# Tuning a miniprotein against a type 12 methyltransferase

How can a small protein grip a surface where oily and charged groups sit side by side? This site on a type 12 methyltransferase from Methanomicrobiales mixes hydrophobic helix faces and aromatic rings with arginines, lysines and polar loops. A binder has to cover the greasy parts without stranding charges or hydrogen-bonding groups away from water.

Target sequence: MDIIDYNLIWRILRRKNNNPSFDWDSRAASFNKAVLGGTDEALKNVRALGLMPTDTVLDMGAGTGRYTVPLAQNAAHVTVLEPSEGMLAFLNENMKSAGLENYSVVRQKFEDVKAGIDIPVHDVVFASNSLGFDDLKAGLDKLNSLAKRTVNILWFAGPMRHMPDPELMKRLGAEAADMTTPDYLTIVHVLHSMGIYPNVSVEKSIRRLSYDSPDEASDFWTERGNYTEEEREIIREYMKETLIPDYSGIYRTKRVYYPVRIWWNKEDFCNDSGI

Starting binder, 68 residues: MTPEEQRLKEEEVRLLEEMLRDRGGLMTEEERAFLQFLLRMVEENQRFKTPSFDGMVFDPAAGGFVPR

Modelled complex:
């Protein structure tokens, strides 16, 4: 029995990080545009999977298809699991633009998927930053049950700070400076409690974001957070004070982050019983 | 606060208190302090200022949580 119930911690932190007023369907276009700047990173991460041309791949929480495109280029078939119609519209467009047809779409929430019925077992299960379910242990068990060979999870290491400067956090009076979205360690703890000892690779990466104005940057960040109107005004003024346009009038930010790949071979941790 | 939210709050408080009572002696000081902080957050019905991951995925390339 684990001393600390990390599955409970995940559930609490997930709920406390939730912004119930946020609508990702209405934001699909802007997010599709924003993630296109990470194409080289996506190709690198897919290459790391060691896909064989005969593989079937489940892309769990595929979004706009940032990973679906390179997955389909390297596998026999990709099953897309994505509940959002707005995201799927862009995924289908991106696949069409790439000339890729070797995929199918399941429009369901992962929690509602019946493994082996709604989605068959796949050679490779892939989940890029898509663990949006409350019961992490149950979700990881379901991902594992959907894999023949490997499960691959992309996540992050370290505190998630969406604001580039501790000075802004001080202006907001945020006590959450020491609290972060659960990083890969929580996932590893829950996997360990299940008797799964995954492989982990941590890398340093730099992401650059572009905005047409400080107001656009402020809107982008405030729509993702649980901010009052007064806090939104503080953020807006901060962005105006600190963002500097380049010669073309584009406002840019730079973020250092630590992407993580967690993976395991299903057969290494299979239960003999199955029952 | 809705009735469902109140029920979740009460359940989470109970489970955190049980963990600390039953296993707190086996924890480090830092682990206990973290759980006490979570208990306070739940009791006070507070939310973090950082972006949520409910219904979203984290995308380091975008610098935050984005649709999948």
């Amino acid at each position: 029995m684990d001393i600390i119930d990390y599955n409970l911690i995940w559930r609490i932190l997930r709920r406390k990080n939730n912004n119930p007023s946020f609508d990702w369907d209405s934001r699909a276009a802007s997010f599709n545009k924003a993630v296109l700047g990470g194409t080289d990173e996506a190709l690198k991460n897919v290459r790391a999977l060691g896909l064989m041309p005969t593989d079937t791949v489940l892309d769990m929480g595929a979004g706009t298809g940032r990973y679906t495109v390179p997955l389909a280029q390297n596998a026999a078939h990709v099953t897309v699991l994505e509940p959002s119609e707005g995201m799927l519209a862009f995924l289908n467009e991106n696949m069409k633009s790439a000339g890729l047809e070797n995929y199918s779409v399941v429009r369901q929430k992962f929690e509602d998927v019946k493994a082996g019925i709604d989605i068959p077992v796949h050679d490779v299960v892939f989940a890029s930053n898509s663990l949006g379910f409350d019961d992490l242990k149950a979700g990881l068990d379901k991902l594992n049950s959907l894999a023949k060979r490997t499960v691959n999870i992309l996540w992050f290491a370290g505190p998630m700070r969406h604001m580039p400067d501790p000075e802004l956090m001080k202006r907001l009076g945020a006590e959450a400076a020491d609290m972060t979205t659960p990083d890969y360690l929580t996932i590893v703890h829950v996997l360990h409690s299940m008797g799964i000892y995954p492989n982990v690779s941590v890398e340093k990466s730099i992401r650059r974001l572009s905005y047409d104005s400080p107001d656009e940057a402020s809107d982008f960040w405030t729509e993702r957070g649980n901010y009052t109107e007064e806090e939104r005004e503080i953020i807006r003024e901060y962005m105006k004070e600190t963002l500097i346009p380049d010669y073309s009038g584009i406002y840019r930010t730079k973020r250092v982050y630590y992407p993580v790949r967690i993976w395991w071979n299903k057969e290494d941790f299979c239960n003999d019983s199955g029952i | 606060m809705t009735p469902e939210e109140q029920r979740l709050k009460e359940e989470e408080v109970r489970l955190l208190e049980e963990m600390l009572r039953d296993r707190g002696g086996l924890m480090t000081e830092e682990e206990r302090a973290f759980l006490q902080f979570l208990l306070r957050m739940v009791e006070e019905n507070q939310r973090f200022k950082t972006p949520s991951f409910d219904g979203m995925v984290f995308d380091p390339a975008a610098g935050g949580f984005v649709p999948r």

All structures and binding outcomes here are computed, and none has been tested by experiment. Each trial mutates the reference, meaning the best design so far, which is initially the starting binder.

## Trial 1: L8G, L15Y, L16N

In the binder's first helix, Leu8 grazes target Arg15, Leu15 rests on target Leu8, and Leu16 covers target Leu8 and Ile12. Which way do L8G, L15Y and L16N shift affinity?

Result: Sharply downward, by prediction, so the reference stays. No reliable pose emerges. Lost hydrophobic packing and a helix loosened by glycine are plausible causes, but their shares cannot be separated.

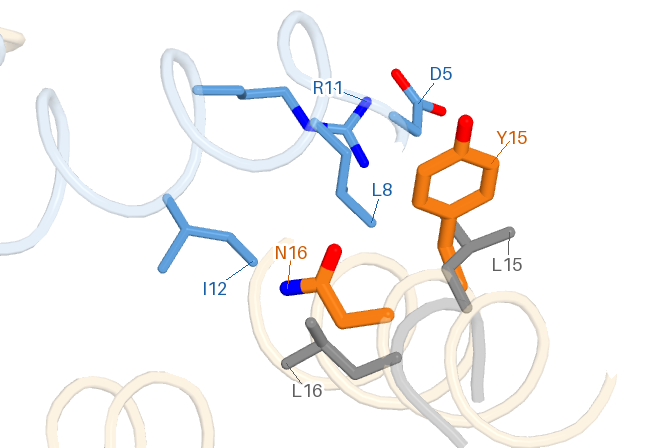
L15Y and L16N on the earlier pose near target Leu8 and Ile12, with old side chains gray, new ones orange and target residues blue. These views use one predicted model apiece and draw its polar contacts as dashes; the text counts only contacts that most of the models share.

## Trial 2: K49R, P51V, V66I

In the binder's loops, Lys49 pairs with target Glu231, Pro51 touches target His162 and Arg224, and Val66 meets target Phe31. Do K49R, P51V and V66I hurt binding?

Result: No, predicted binding is essentially unchanged, and the reference stays. Arg49 keeps the salt bridge and adds one to target Asp178, Val51 retains only Arg224, and Ile66 still meets Phe31. Similar chemistry probably does similar work.

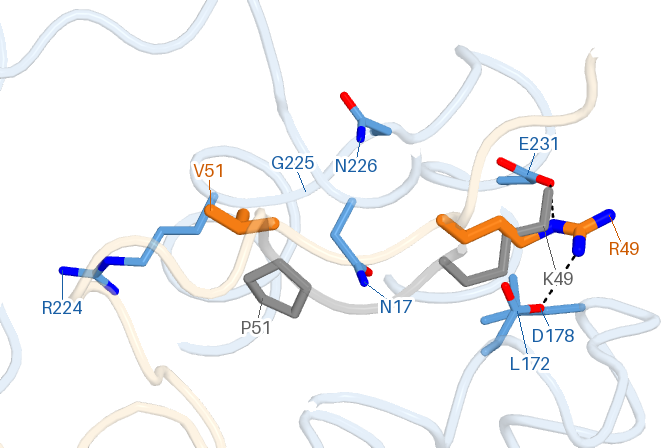
K49R and P51V near target Asp178, Arg224 and Glu231.

## Trial 3: D54E

Asp54, in the binder's third helix, forms a salt bridge with target Arg14. Can D54E be regarded as beneficial?

Result: No, it is predicted to be inconsequential and is not kept. The pose shifts and Glu54 finds no stable partner. Gains elsewhere, including a salt bridge from binder Glu11 to target Arg11, may compensate.

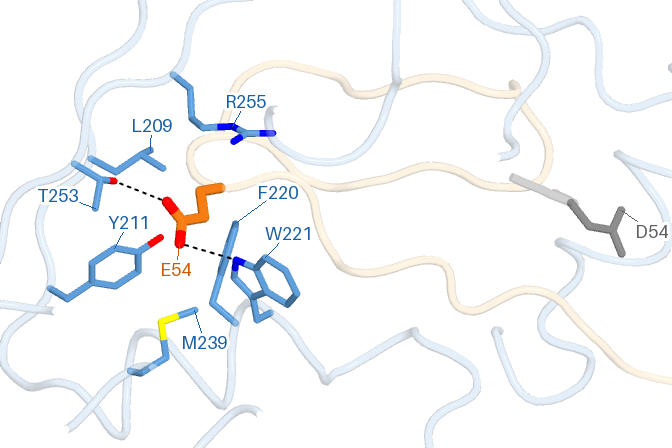
D54E, with the old binder laid onto the new pose and target Tyr211, Phe220 and Arg255 drawn.

## Trial 4: V66L

Val66, in the binder's tail, lies against target Phe31. In which direction does V66L move affinity?

Result: Neither; affinity is likely unchanged, and the reference stays. In a shifted pose, Leu66 only brushes target Arg207, suggesting that its contact with Phe31 is dispensable.

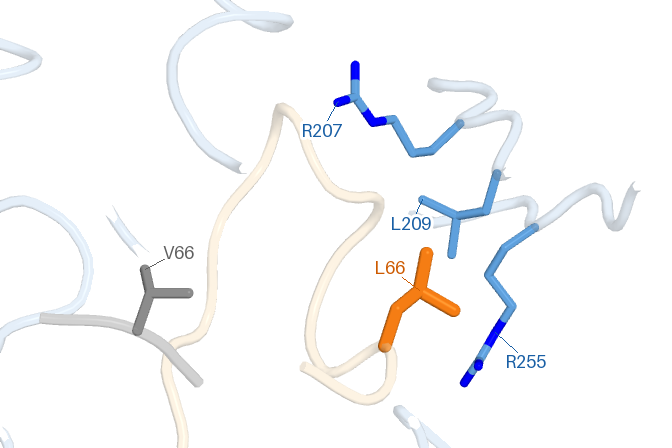
V66L near target Arg207 and Leu209, with the old binder laid onto the new pose.

## Trial 5: G55A

Gly55, in the binder's third helix, makes only glancing contact with target Arg14, Trp24 and Gly132. Does G55A hurt binding?

Result: No, modelled binding is about the same, and the reference stays. The new methyl group meets target Phe22, but binder Met56 and Phe58 lose their contacts with target Trp24 and Met160, respectively, perhaps cancelling the gain.

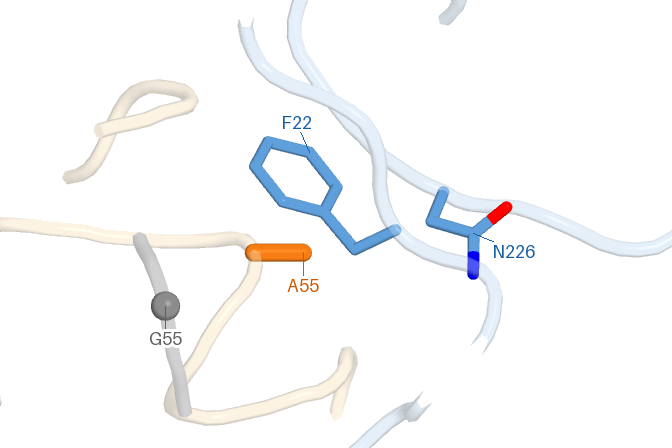
G55A near target Phe22 and Asn226, with the old binder laid onto the new pose.

## Trial 6: L16M, P60D, A61R

Binder Leu16 covers target Leu8 and Ile12. In the third helix, Pro60 touches target Tyr257, and Ala61 hydrogen-bonds through its backbone to target Arg207. Are L16M, P60D and A61R beneficial?

Result: No, they make little predicted difference and are dropped. The pose shifts, Met16 keeps only Ile12, and Asp60 pairs with Arg207, while Arg61 lacks the backbone bond. Gains and losses seem to balance.

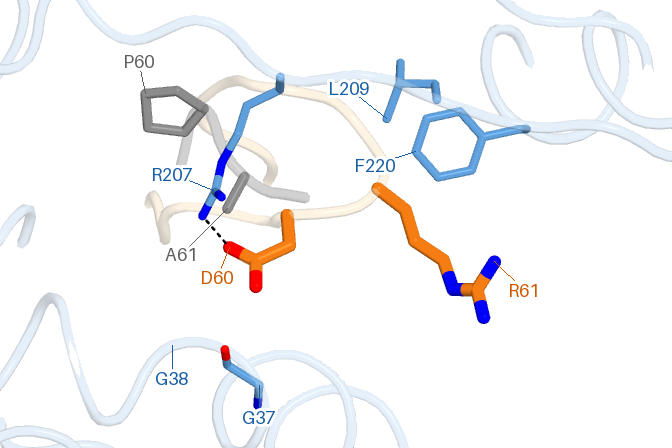
P60D and A61R near target Arg207 and Leu209, with the old binder laid onto the new pose.

## Trial 7: D54E, G55A, P60N

Binder Asp54 pairs with target Arg14, Gly55 skims the same area, and Pro60 touches target Tyr257. Which way do D54E, G55A and P60N together shift affinity?

Result: Upward; affinity likely rises, and this becomes the reference. In a new pose, Glu54 lies against target Asn18 and Phe22 and hydrogen-bonds to the backbone of target Asn19. Ala55 meets target Arg224, and Asn60 meets target Phe156.

Neither D54E nor G55A helps alone, and P60N is never tested alone. Replacing a rigid proline and a flexible glycine may let the helix settle differently, but the credit belongs to the combination.

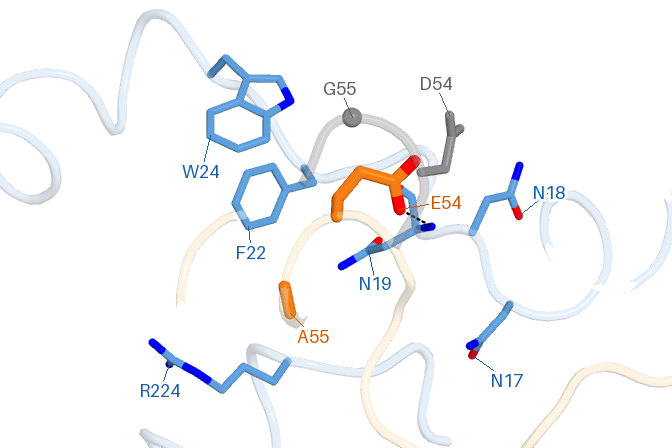
D54E and G55A near target Asn19, Phe22 and Arg224, with the old binder laid onto the new pose.

## Trial 8: R40Q, F48Y, A62K

Binder Arg40 has no lasting target contact. Loop residue Phe48 nestles against target Leu13, Lys16 and Asn17, and Ala62 touches target Phe31. Do R40Q, F48Y and A62K hurt binding?

Result: Yes, they are predicted to hurt, so the reference stays. Gln40 remains unengaged, and Tyr48 keeps the packing but loses a backbone hydrogen bond to Lys16. Lys62 brings positive charge close to target Arg224. Either the lost bond or repulsion could contribute.

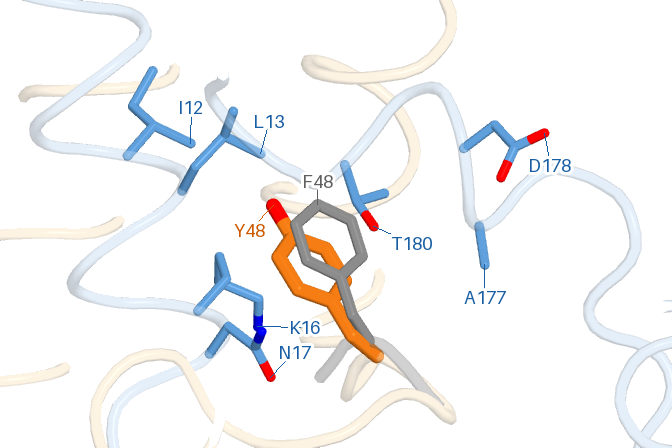
F48Y beside target Leu13, Lys16, Asn17 and Thr180.

## Trial 9: M56Q

Met56, in the binder's third helix, presses against target Met160. Can M56Q be regarded as beneficial?

Result: Yes, it is predicted to be beneficial and joins the reference. Gln56 only grazes target Asn17, Pro159 and Thr181, so direct contacts do not explain the gain. A polar amide may simply suit these surroundings better.

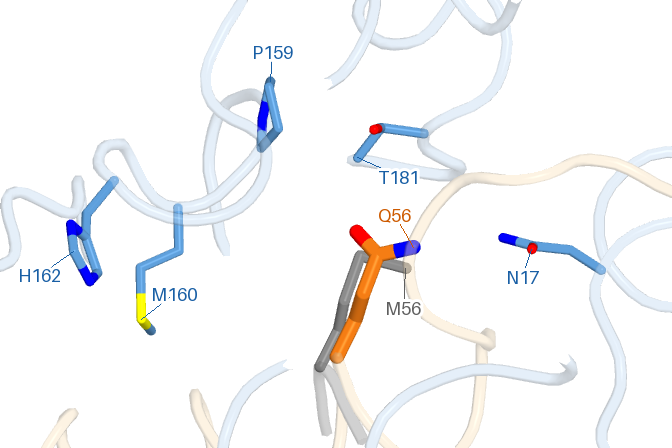
M56Q near target Asn17, Pro159, Met160 and Thr181.

## Trial 10: L15D, F34M, V57F

Binder Leu15 rests on target Leu8, second-helix Phe34 covers target Ile9 and Met179, and Val57 fits among target Trp24, Asn129 and Trp155. Where do L15D, F34M and V57F take affinity?

Result: Downward; affinity likely drops, and the reference stays. Asp15 puts a charge against Leu8, Met34 loses the ring's packing, and Phe57 keeps the tryptophans but leaves Asn129. Any of these could be costly.

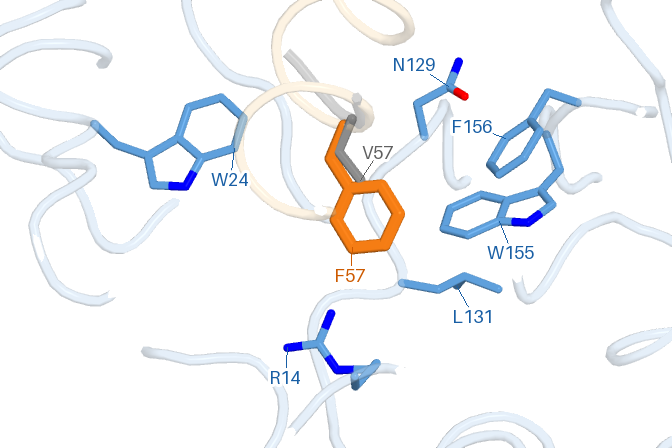
V57F among target Trp24, Asn129 and Trp155.

## Trial 11: E31K, D59F, N60M

Binder Glu31 touches target Ile4, Asp59 forms salt bridges with target Arg224 and Arg255, and Asn60 lies on target Phe156. Do E31K, D59F and N60M hurt binding?

Result: Yes, predicted binding suffers greatly, and the reference stays. Lys31 still touches Ile4, Phe59 moves to target His162 and Phe220, and Met60 adds target Trp155 and Met160. The extra hydrophobic contact probably cannot replace the lost salt bridges, though D59F is not isolated.

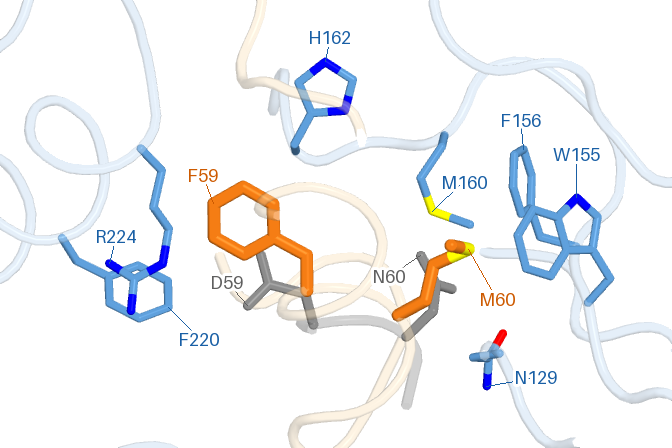
D59F and N60M near target Trp155, Phe156, Phe220 and Arg224.

## Trial 12: P67A

Pro67, in the binder's tail, leans on target Ser30 and Lys33. Is P67A beneficial?

Result: No, its computed effect is negligible, and it is not kept. Ala67 preserves these contacts and adds target Ala34, so the proline ring appears unnecessary.

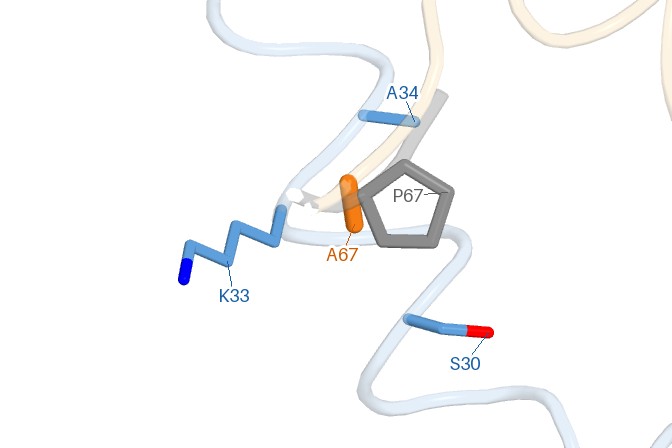
P67A beside target Ser30, Lys33 and Ala34.

## Trial 13: E12P, L26M, F34Y

Binder Glu12 touches target Ile12 and pairs with target Arg15, Leu26 meets target Ile3, and Phe34 covers target Ile9 and Met179. Which way do E12P, L26M and F34Y shift affinity?

Result: Downward, by prediction, and the reference stays. Met26 and Tyr34 preserve the packing, and Tyr34 adds a hydrogen bond to the Met179 backbone. Pro12 is the likeliest suspect, since it loses the salt bridge and proline tends to disrupt helices.

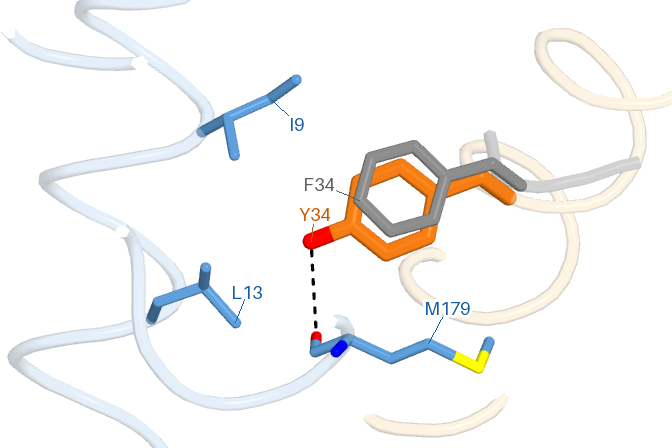
F34Y beside target Ile9, Leu13 and Met179.

## Trial 14: E11S, L35F, F65M

Binder Glu11 and Leu35 lightly touch target Arg11 and Ile9, respectively. Tail residue Phe65 lies across target Gly37, Gly38 and Arg207. Do E11S, L35F and F65M hurt binding?

Result: Yes, the predicted loss is large, and the reference stays. Ser11 disengages, while Phe35 reaches target Ile4 and Ile9 and neighboring binder Leu38 loses Ile9. Met65 leaves the glycine patch, which may suit a flat ring better. Crowding around Ile9 could also contribute.

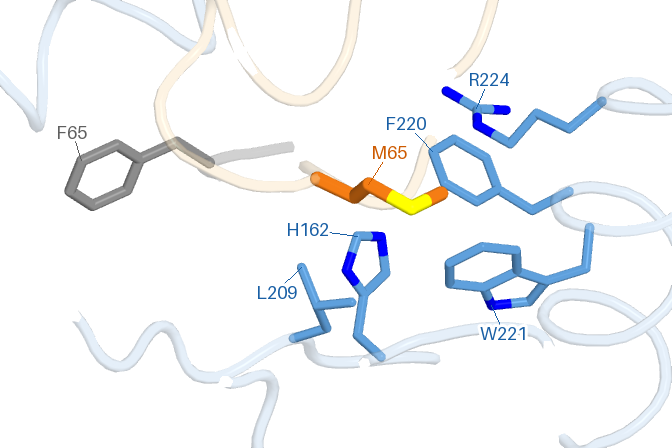
F65M near target Leu209 and Phe220, with the old binder laid onto the new pose.

## Trial 15: A55G

Binder Ala55 sits against target Arg224. Can A55G, which restores the original glycine, be regarded as beneficial?

Result: No, it is predicted to be detrimental, so alanine stays. Gly55 only skims target Phe22 and Arg224. The methyl group probably supplies packing and helix stability that matter in this pose, although adding it to the starting binder makes little difference.

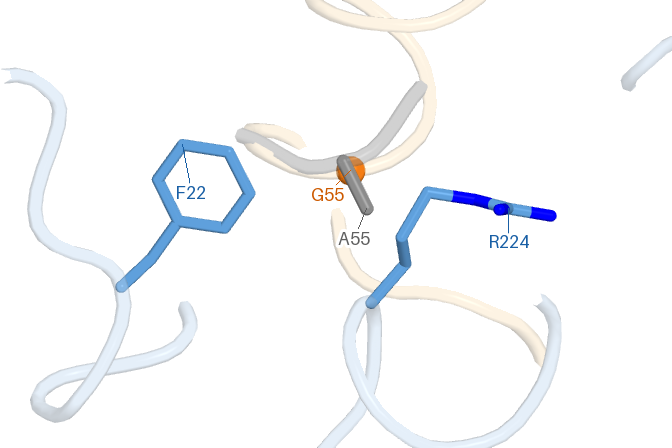
A55G near target Phe22 and Arg224.

## Trial 16: L15F

Binder Leu15 rests on target Leu8. In which direction does L15F move affinity?

Result: Downward; affinity likely falls, and the reference stays. Phe15 still touches Leu8, while distant binder Phe65 loses target Gly38, so the contacts offer no clear explanation. Leucine's shape may fit best, consistent with the losing trials containing tyrosine or aspartate here.

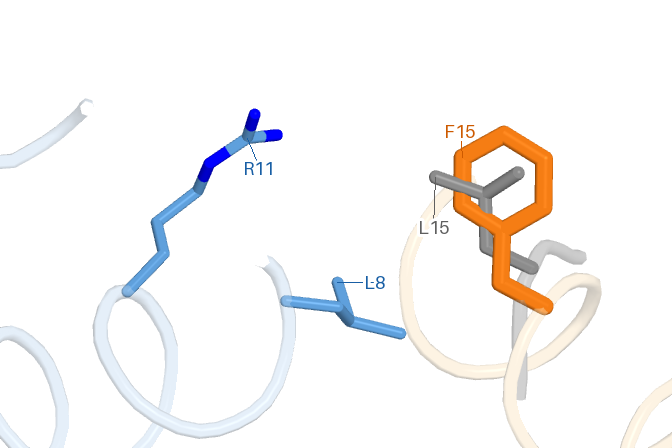
L15F beside target Leu8 and Arg11.

## Trial 17: Q46D

Binder loop residue Gln46 hydrogen-bonds through its backbone to target Lys16. Does Q46D hurt binding?

Result: No, predicted binding is essentially unchanged, and the reference stays. Asp46 keeps the bond, presumably because it does not depend on the side chain.

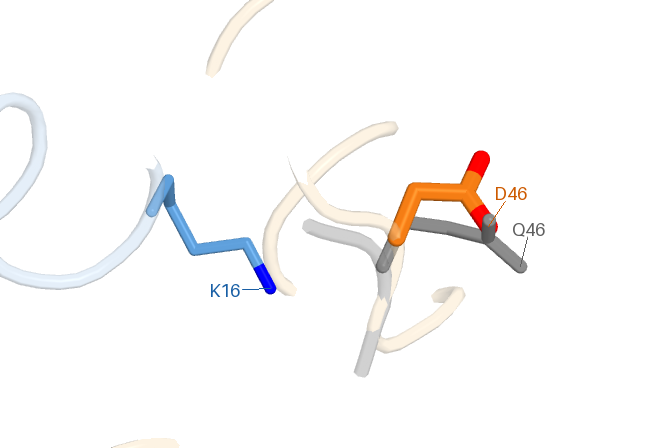
Q46D beside target Lys16.

## What this target wants

The best design comes from trial 9 and carries D54E, G55A, M56Q and P60N. Its interface is modelled with confidence, and its predicted binding is far better than the starting binder's.

Final sequence: MTPEEQRLKEEEVRLLEEMLRDRGGLMTEEERAFLQFLLRMVEENQRFKTPSFEAQVFDNAAGGFVPR

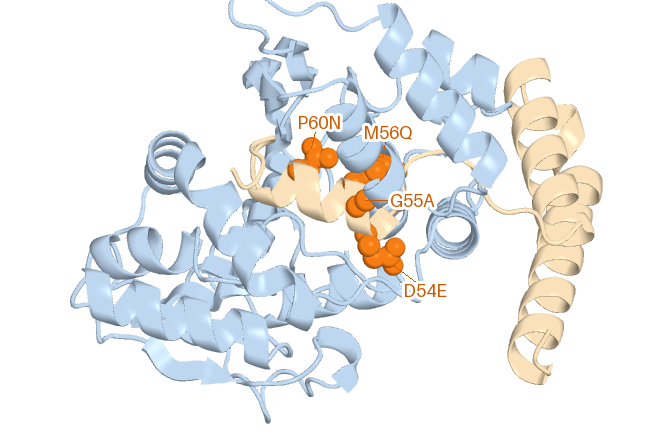
The final complex, with the target pale blue, the binder pale orange and side chains that differ from the start as orange spheres.

The predictions favor hydrophobic cover for target Ile3, Ile4, Leu8, Ile9 and Ile12, supplied by binder Leu15, Leu16, Met19, Met27, Phe34 and Leu38, with Glu12 alongside to pair with target Arg15. In the binder's middle loop, they favor keeping the hydrogen bonds from Arg47 to target Asn18 and from Phe48 to target Lys16.

Along the binder's third helix, the favored pattern is Glu54 and Asn60 together with a small alanine at 55 and a polar glutamine at 56. Phe53 and Val57 meet target tryptophans, acidic Asp59 faces target Arg224 and Arg255, and the Phe65 ring covers target Gly37 and Gly38. Binder positions 46 and 67 tolerate the substitutions tried.

The predictions argue directly against phenylalanine at binder position 15 and, in the final pose, glycine at 55. More tentatively, since these mutations come in groups, they disfavor proline or glycine in the first helix, positive charge near target Arg224, and giving up the acid at 59 or the ring at 65.